Binder variants against a Paenibacillaceae GNAT family N-acetyltransferase

The target is a GNAT family N-acetyltransferase from Paenibacillaceae.

Target sequence: MLQRYIRSDQDKLEYFMETMYVSRGYVFDPEGSHSDIRSIELLYFETGGGFWLLKEEQSVIGTIGLKGIDSENRIGEIKRFFVLPEYQDKGYGKNMMSQIIEFARQAGLIKLRLDTEKQSYKAMSVFRSFGFYEIPKYNDNDIAEIFLELSIVT

Starting binder sequence: SDAMDEELAGLTPEERAEYRAIMREIDAEALAVNEELRARVALGGEGGLTPEQKAAVKKLMRSLFKQKKAVDAAFGVDIVGLLPFDF

Predicted structure:
């Protein structure tokens, strides 16, 4: 079940993020590169977005964040979109994305953006199924190779 | 269907069990290395790491990830390539 982050989730969230980054050969760095994980309220909720945890029983198995990045043009950015490998291709990723898109519409956003690495075939398939299209680089994430946008106006 | 299950479908049950055990060991080692680094950074001062030591830990982490890729190659699968969306 996709649940909105609350402060009591912080330890489980940091454990999940550590697991995800370490499994990719990165150091989890919540005081540097991943400092948004310790500022969820400021960077996600207070920008008009949110942060959600996908829970199975009492374990975090996925995350998705929505960050307001341009209030004048009503643009949000999807960040920290993770599903544990053993739970992939079971529809969880698509279901989380669908719920965030609906939340974003109700919040008055008209466009969603995200970035990703080109080698993520599974991620690209999910993004394309929602109608994301490629745009020029719009942020300062030097690791990302592909930048995507979705119009969510109905 | 599960993309991991599809990638592993060509393996026998014994091969799948061996694959998962090896991957769990590598992941456990990587988590231990990461936890030691974070504990050292949190201490600072006498317990902290030099920039050279931090670089060595990061190199070790990348090496453990390369081992995971080598295990995929040895078993003829591409599970590491299925990893999730992140920026």
């Amino acid at each position: 079940m996709l649940q909105r982050y609350i402060r009591s989730d912080q330890d489980k969230l940091e454990y999940f993020m550590e697991t995800m980054y370490v499994s990719r050969g990165y150091v989890f760095d919540p005081e540097g590169s991943h400092s948004d994980i310790r500022s969820i309220e400021l960077l996600y909720f207070e920008t008009g977005g949110g942060f959600w945890l996908l829970k199975e029983e009492q374990s975090v198995i996925g995350t998705i964040g929505l960050k307001g990045i341009d209030s004048e043009n009503r643009i949000g950015e999807i960040k920290r979109f993770f599903v544990l490998p053993e739970y992939q291709d079971k529809g969880y990723g698509k279901n989380m994305m669908s719920q965030i898109i609906e939340f974003a519409r109700q919040a008055g956003l008209i466009k969603l953006r995200l970035d990703t690495e080109k080698q993520s075939y599974k991620a690209m398939s999910v993004f394309r199924s929602f109608g994301f299209y490629e745009i020029p680089k719009y942020n300062d994430n030097d690791i990302a190779e592909i930048f995507l946008e979705l119009s969510i106006v109905t | 269907s599960d993309a991991m299950d599809e990638e592993l479908a060509g393996l026998t049950p014994e091969e799948r069990a061996e694959y998962r055990a090896i991957m769990r060991e590598i992941d456990a080692e990587a988590l231990a290395v990461n936890e030691e680094l974070r504990a050292r950074v949190a201490l600072g001062g006498e317990g902290g790491l030099t920039p050279e030591q931090k670089a060595a830990v990061k190199k070790l982490m990348r090496s453990l990830f390369k081992q995971k890729k080598a295990v995929d190659a040895a078993f003829g699968v591409d599970i590491v390539g299925l990893l999730p969306f992140d920026f």

All structures and outcomes here are predictions, with no binding measurements behind them.

The first step makes the edit L37Y in helix 2 of the starting binder, the initial reference, where leucine rests against target V27. The edit is predicted to be strongly advantageous, and this variant becomes the reference. Tyrosine keeps that contact, while binder K58 and M61 also reach V27 and M61 meets target Y26. The larger ring may help both helices settle onto this loop.

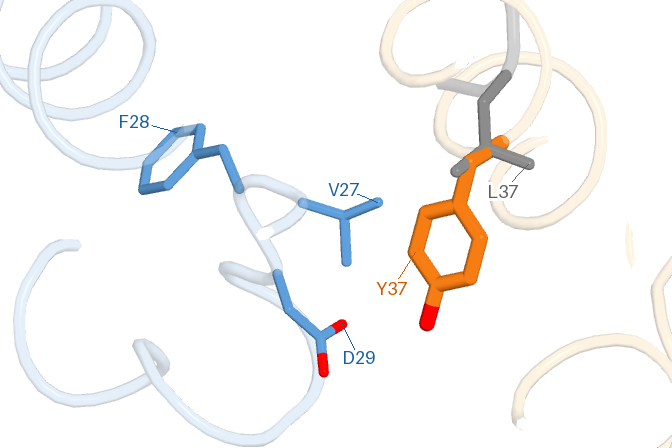
L37Y near target V27, F28 and D29, with the old side chain gray, the new one orange and target residues blue. Throughout, dashed lines are the polar contacts of just the one model drawn; the text goes by what most predictions agree on, which may be fewer bonds.

In the binder's C-terminal loop, D86I replaces an aspartate that only grazes target Y21, R80, F82, D115 and T116. The variant ranks better and is carried forward. Isoleucine sits among target I78, F81, L114 and F127, and forms backbone hydrogen bonds with R80 and F81. This hydrophobic pocket probably welcomes a nonpolar side chain where a charge would be costly to bury.

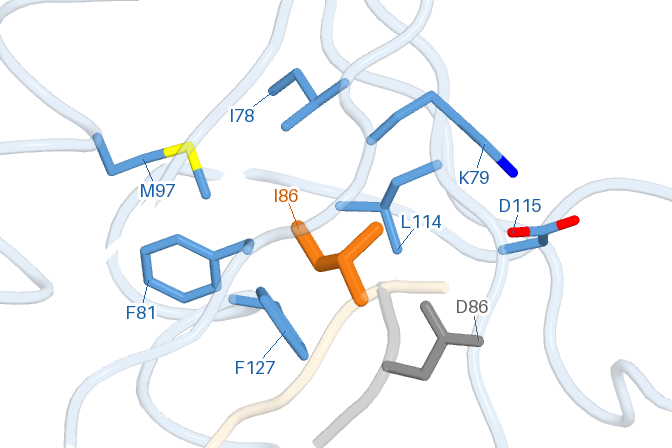
D86I with target I78, F81, L114 and F127.

P84N changes a proline in the same loop that contacts target F81, A123, V126 and F127. The edit is predicted to be tolerated, and the reference stands. Asparagine retains F81 and hydrogen-bonds to target Q88, perhaps offsetting the lost nonpolar contacts.

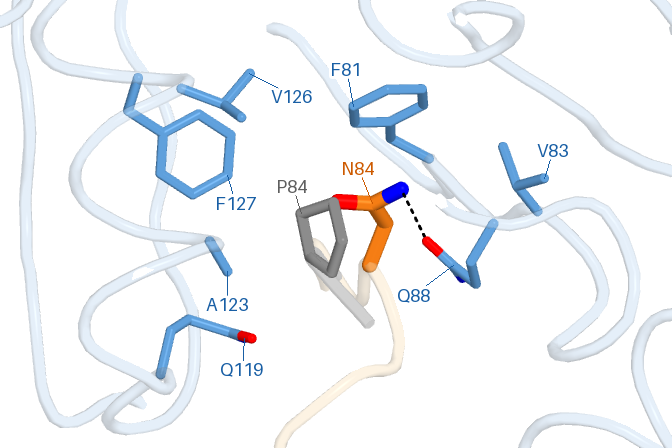
P84N with target F81, Q88, A123, V126 and F127.

P84Q+F87Y alters that proline together with the binder's terminal phenylalanine, which lies against target Y26, D115, T116, E117, I143 and A144. By the model, this variant is less likely to bind, and it is dropped. Glutamine touches only target Q119. Tyrosine hydrogen-bonds to target E117 but loses D115, T116, I143 and A144. Both positions give up packing, so either could be responsible.

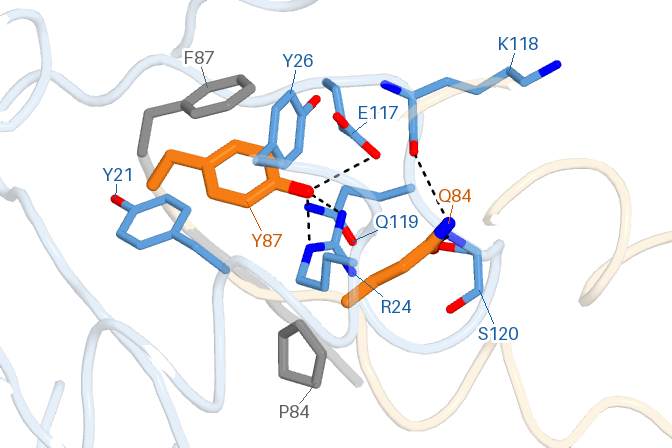
P84Q+F87Y with target Y21, Y26, E117 and Q119.

L83E+P84F replaces the same proline and the preceding leucine, which touches target P85 and Q88. The pair ranks about level with the reference and is not kept. Glutamate forms a salt bridge with target R24, and phenylalanine meets target F81, G93 and V126. These contacts may simply balance those given up.

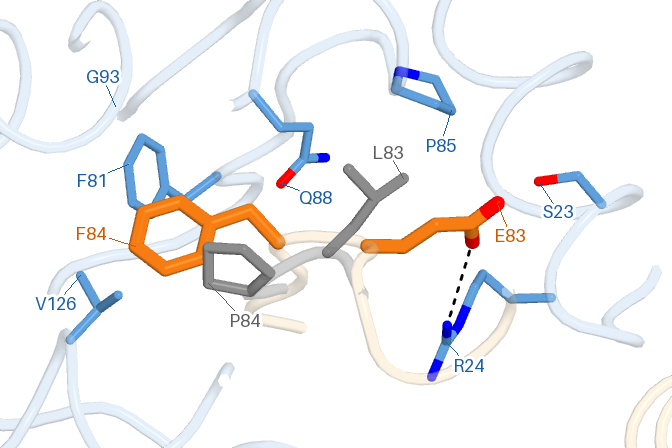
L83E+P84F with target R24, F81, P85 and V126.

E35R+P84L combines another replacement of the proline with an edit in helix 2, where the glutamate has no lasting target contact. The combination is predicted to be advantageous, and both edits enter the reference. Arginine forms a salt bridge with target E18, while leucine holds on to target F81, A123 and V126. Reversing a negative charge near E18 is a plausible cause, although neither edit is tested alone.

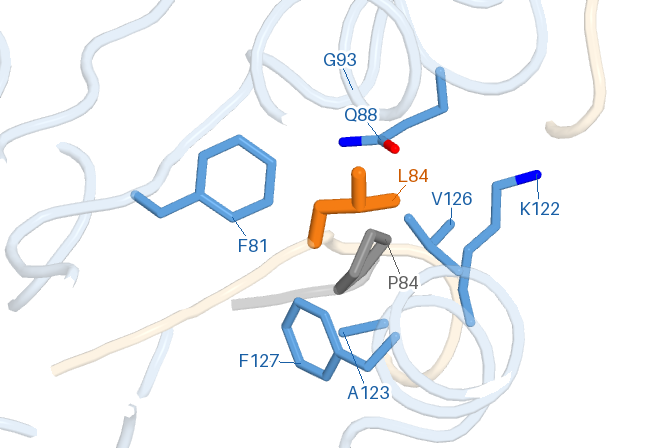
P84L with target F81, A123, V126 and F127.

R35K+R38Y replaces two arginines in helix 2. Binder R35 pairs with target E18, while binder R38 pairs with target E14 and E18 and leans on F28 and P30. The variant ranks worse, so both arginines stay. Lysine preserves its salt bridge, whereas tyrosine touches target P30 and E31 and hydrogen-bonds to the target's own R38. Losing the salt bridges from binder position 38 seems the likelier cost, though that edit is not isolated.

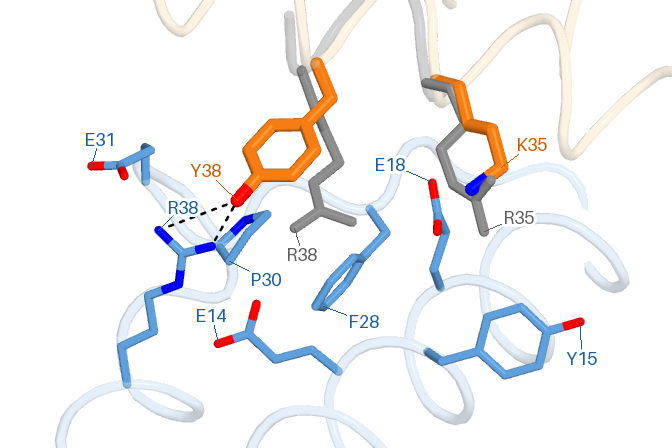
R35K+R38Y with target E14, E18, P30, E31 and R38.

In helix 3, F65Q replaces a ring lying against target R24 and G25. Predicted binding is about unchanged, and the reference keeps phenylalanine. Glutamine maintains both contacts and adds hydrogen bonds to target Q119 and the G25 backbone, suggesting that this site does not require an aromatic residue.

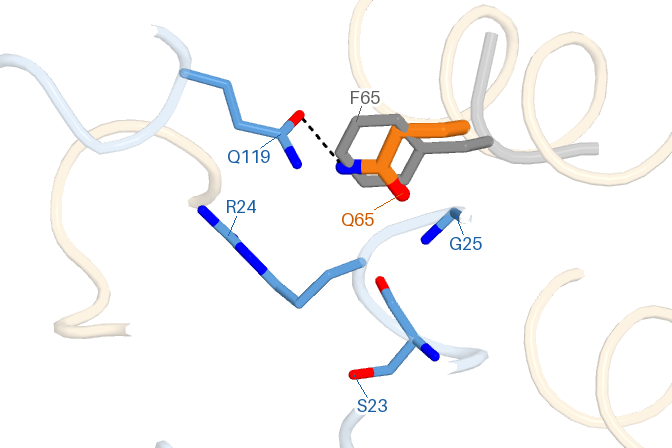
F65Q with target R24, G25 and Q119.

Back in the terminal loop, F85D changes a residue that contacts target Y21, R24, Y26, F82 and E117. The edit is predicted to be damaging and is discarded. Aspartate merely brushes target R24, S120 and A123, and binder F87 loses its backbone pairing with target R80 and D115. The ring probably anchors the surrounding loop in a way a small charged group cannot.

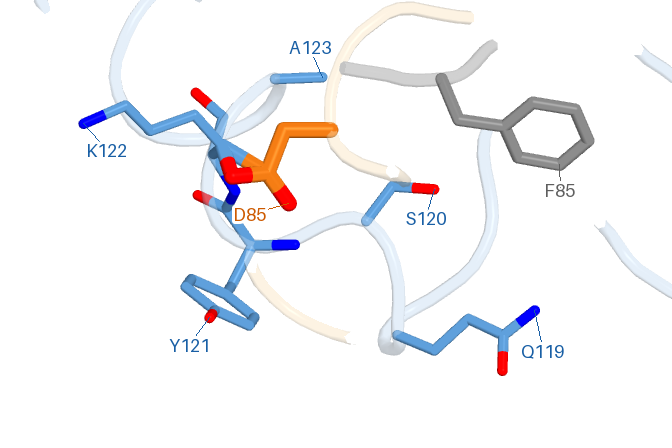
F85D, with the old binder laid onto the new pose, near target S120, Y121 and A123.

K68L edits a helix 3 lysine that hydrogen-bonds to the backbone of target S23. The model makes this variant less likely to bind, so lysine stays. Leucine hardly reaches S23 and its side chain cannot donate a hydrogen bond, which likely explains the result. Binder F87 also loses its backbone pairing with target R80.

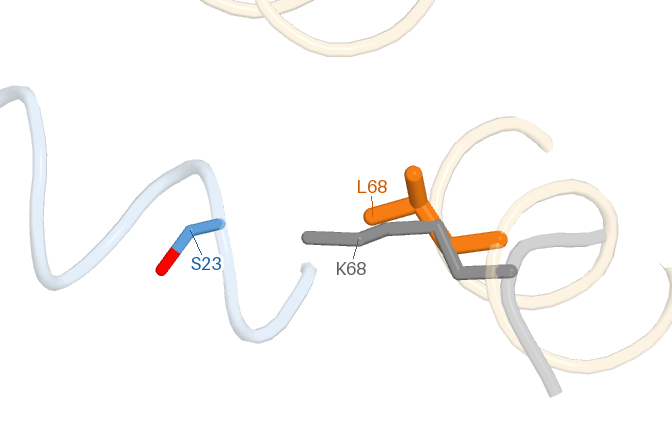
K68L beside target S23.

F87P replaces the terminal phenylalanine, which supplements its broad packing with backbone hydrogen bonds to target R80 and D115. It ranks worse and is set aside. Proline retains only target T116, E117 and I143. Its smaller ring and missing backbone NH probably account for the lost packing and some of the lost bonds.

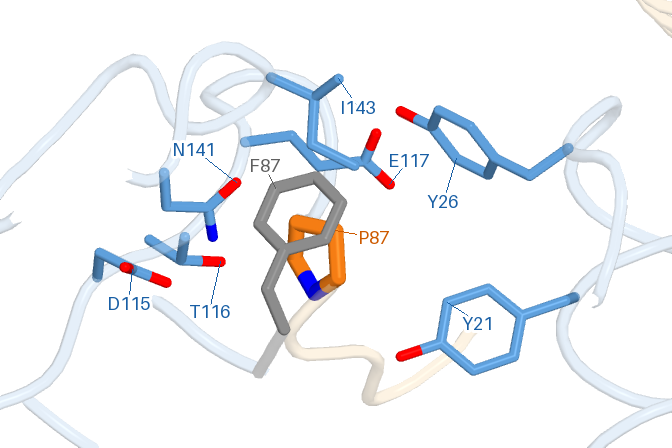
F87P with target Y26, D115, T116, E117 and I143.

F85W+F87D changes both loop phenylalanines, which share target Y26 and E117 among their partners. The pair is predicted to be damaging, and the reference is unchanged. Tryptophan keeps the old contacts and adds target M20. Aspartate gains a salt bridge with target R80 and a hydrogen bond to Y21, but loses the ring's contacts and the backbone pairing. This points toward position 87 without clearing the tryptophan.

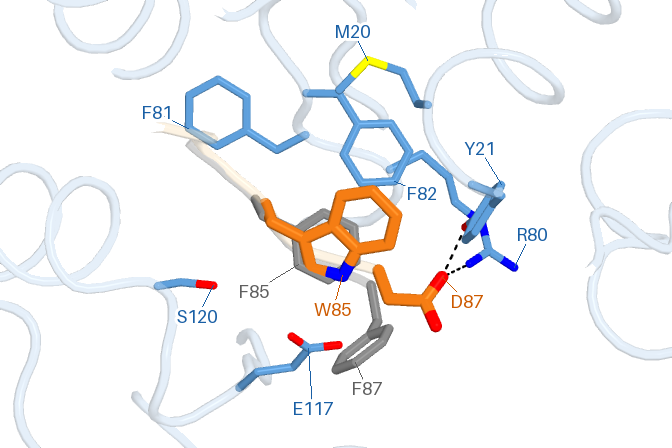
F85W+F87D with target M20, Y21, R80 and F82.

G81Q adds a side chain at a binder loop glycine that only skims target Q119. The edit is predicted to be tolerated but is not adopted. The new hydrogen bonds to target S120 come from the binder's backbone, so the side chain appears to add little.

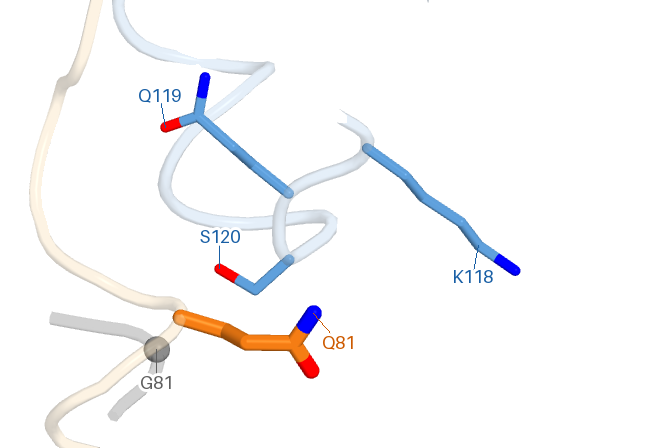
G81Q with target K118, Q119 and S120.

R35K+I86W edits the arginine paired with target E18 and the isoleucine seated among target I78, F81, L114 and F127. Binding is less likely by the model, and neither edit is kept. Lysine now scarcely contacts E18, and tryptophan retains only the backbone bond to F81. The indole may be too large for the pocket, though the lost salt bridge could also contribute.

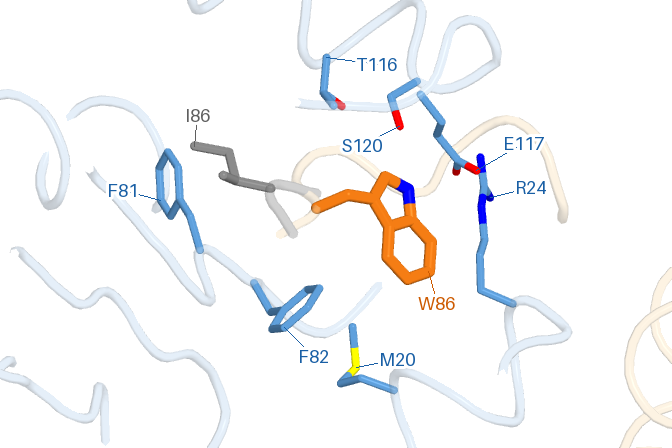
I86W with target M20, R24, F81 and F82.

D27L replaces a helix 2 aspartate in faint contact with target S23. The variant ranks far worse and is dropped. Leucine only grazes target V22, but the binder shifts, and its A30, N34 and R38 lose their packing against target V22, F28 and P30, respectively. The aspartate's own contacts do not explain so large an effect.

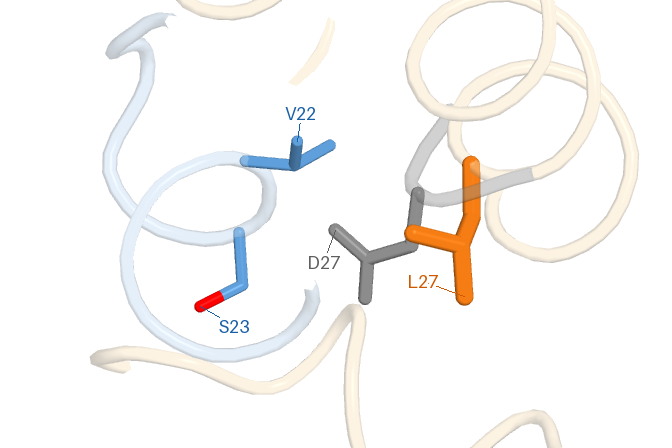
D27L beside target V22 and S23.

L82I changes a binder loop leucine that lightly touches target Q88 and K122. This step ranks about the same as the reference, which stays. Isoleucine rests against K122, a modest change that seems consistent with two such similar side chains.

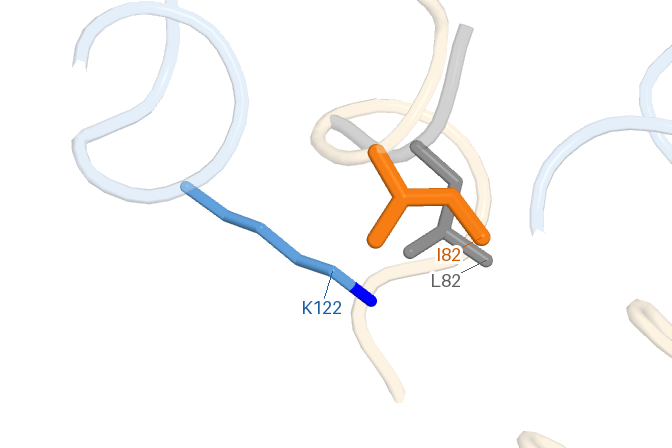
L82I beside target K122.

The best design overall carries E35R+L37Y+P84L+D86I and ranks far better than the start.

Its sequence: SDAMDEELAGLTPEERAEYRAIMREIDAEALAVNREYRARVALGGEGGLTPEQKAAVKKLMRSLFKQKKAVDAAFGVDIVGLLLFIF

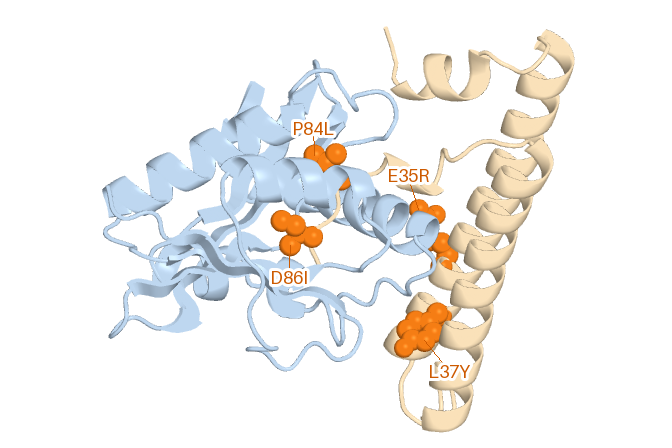
The whole final complex, with the target pale blue, the binder pale orange and the side chains of E35R+L37Y+P84L+D86I as orange spheres.

The predictions favor a binder with a hydrophobic C-terminal loop: phenylalanine at 85 against target Y21, Y26 and F82, isoleucine at 86 in the pocket of target I78, F81, L114 and F127, and phenylalanine at 87 with its backbone paired to target R80 and D115. On the binder's helices, they favor tyrosine at 37 over target V27, arginines at 35 and 38 facing the acidic patch of target E14 and E18, and lysine at 68 reaching the target S23 backbone. Support for the arginines comes only from paired edits.

Binder positions 65 and 81 through 84 appear more permissive. The predictions disfavor aspartate at 85 or 86, proline at 87 and leucine at 68, and paired edits also caution against tryptophan at 86 and more polar residues at 87. They favor keeping binder D27, despite how little of the target it touches.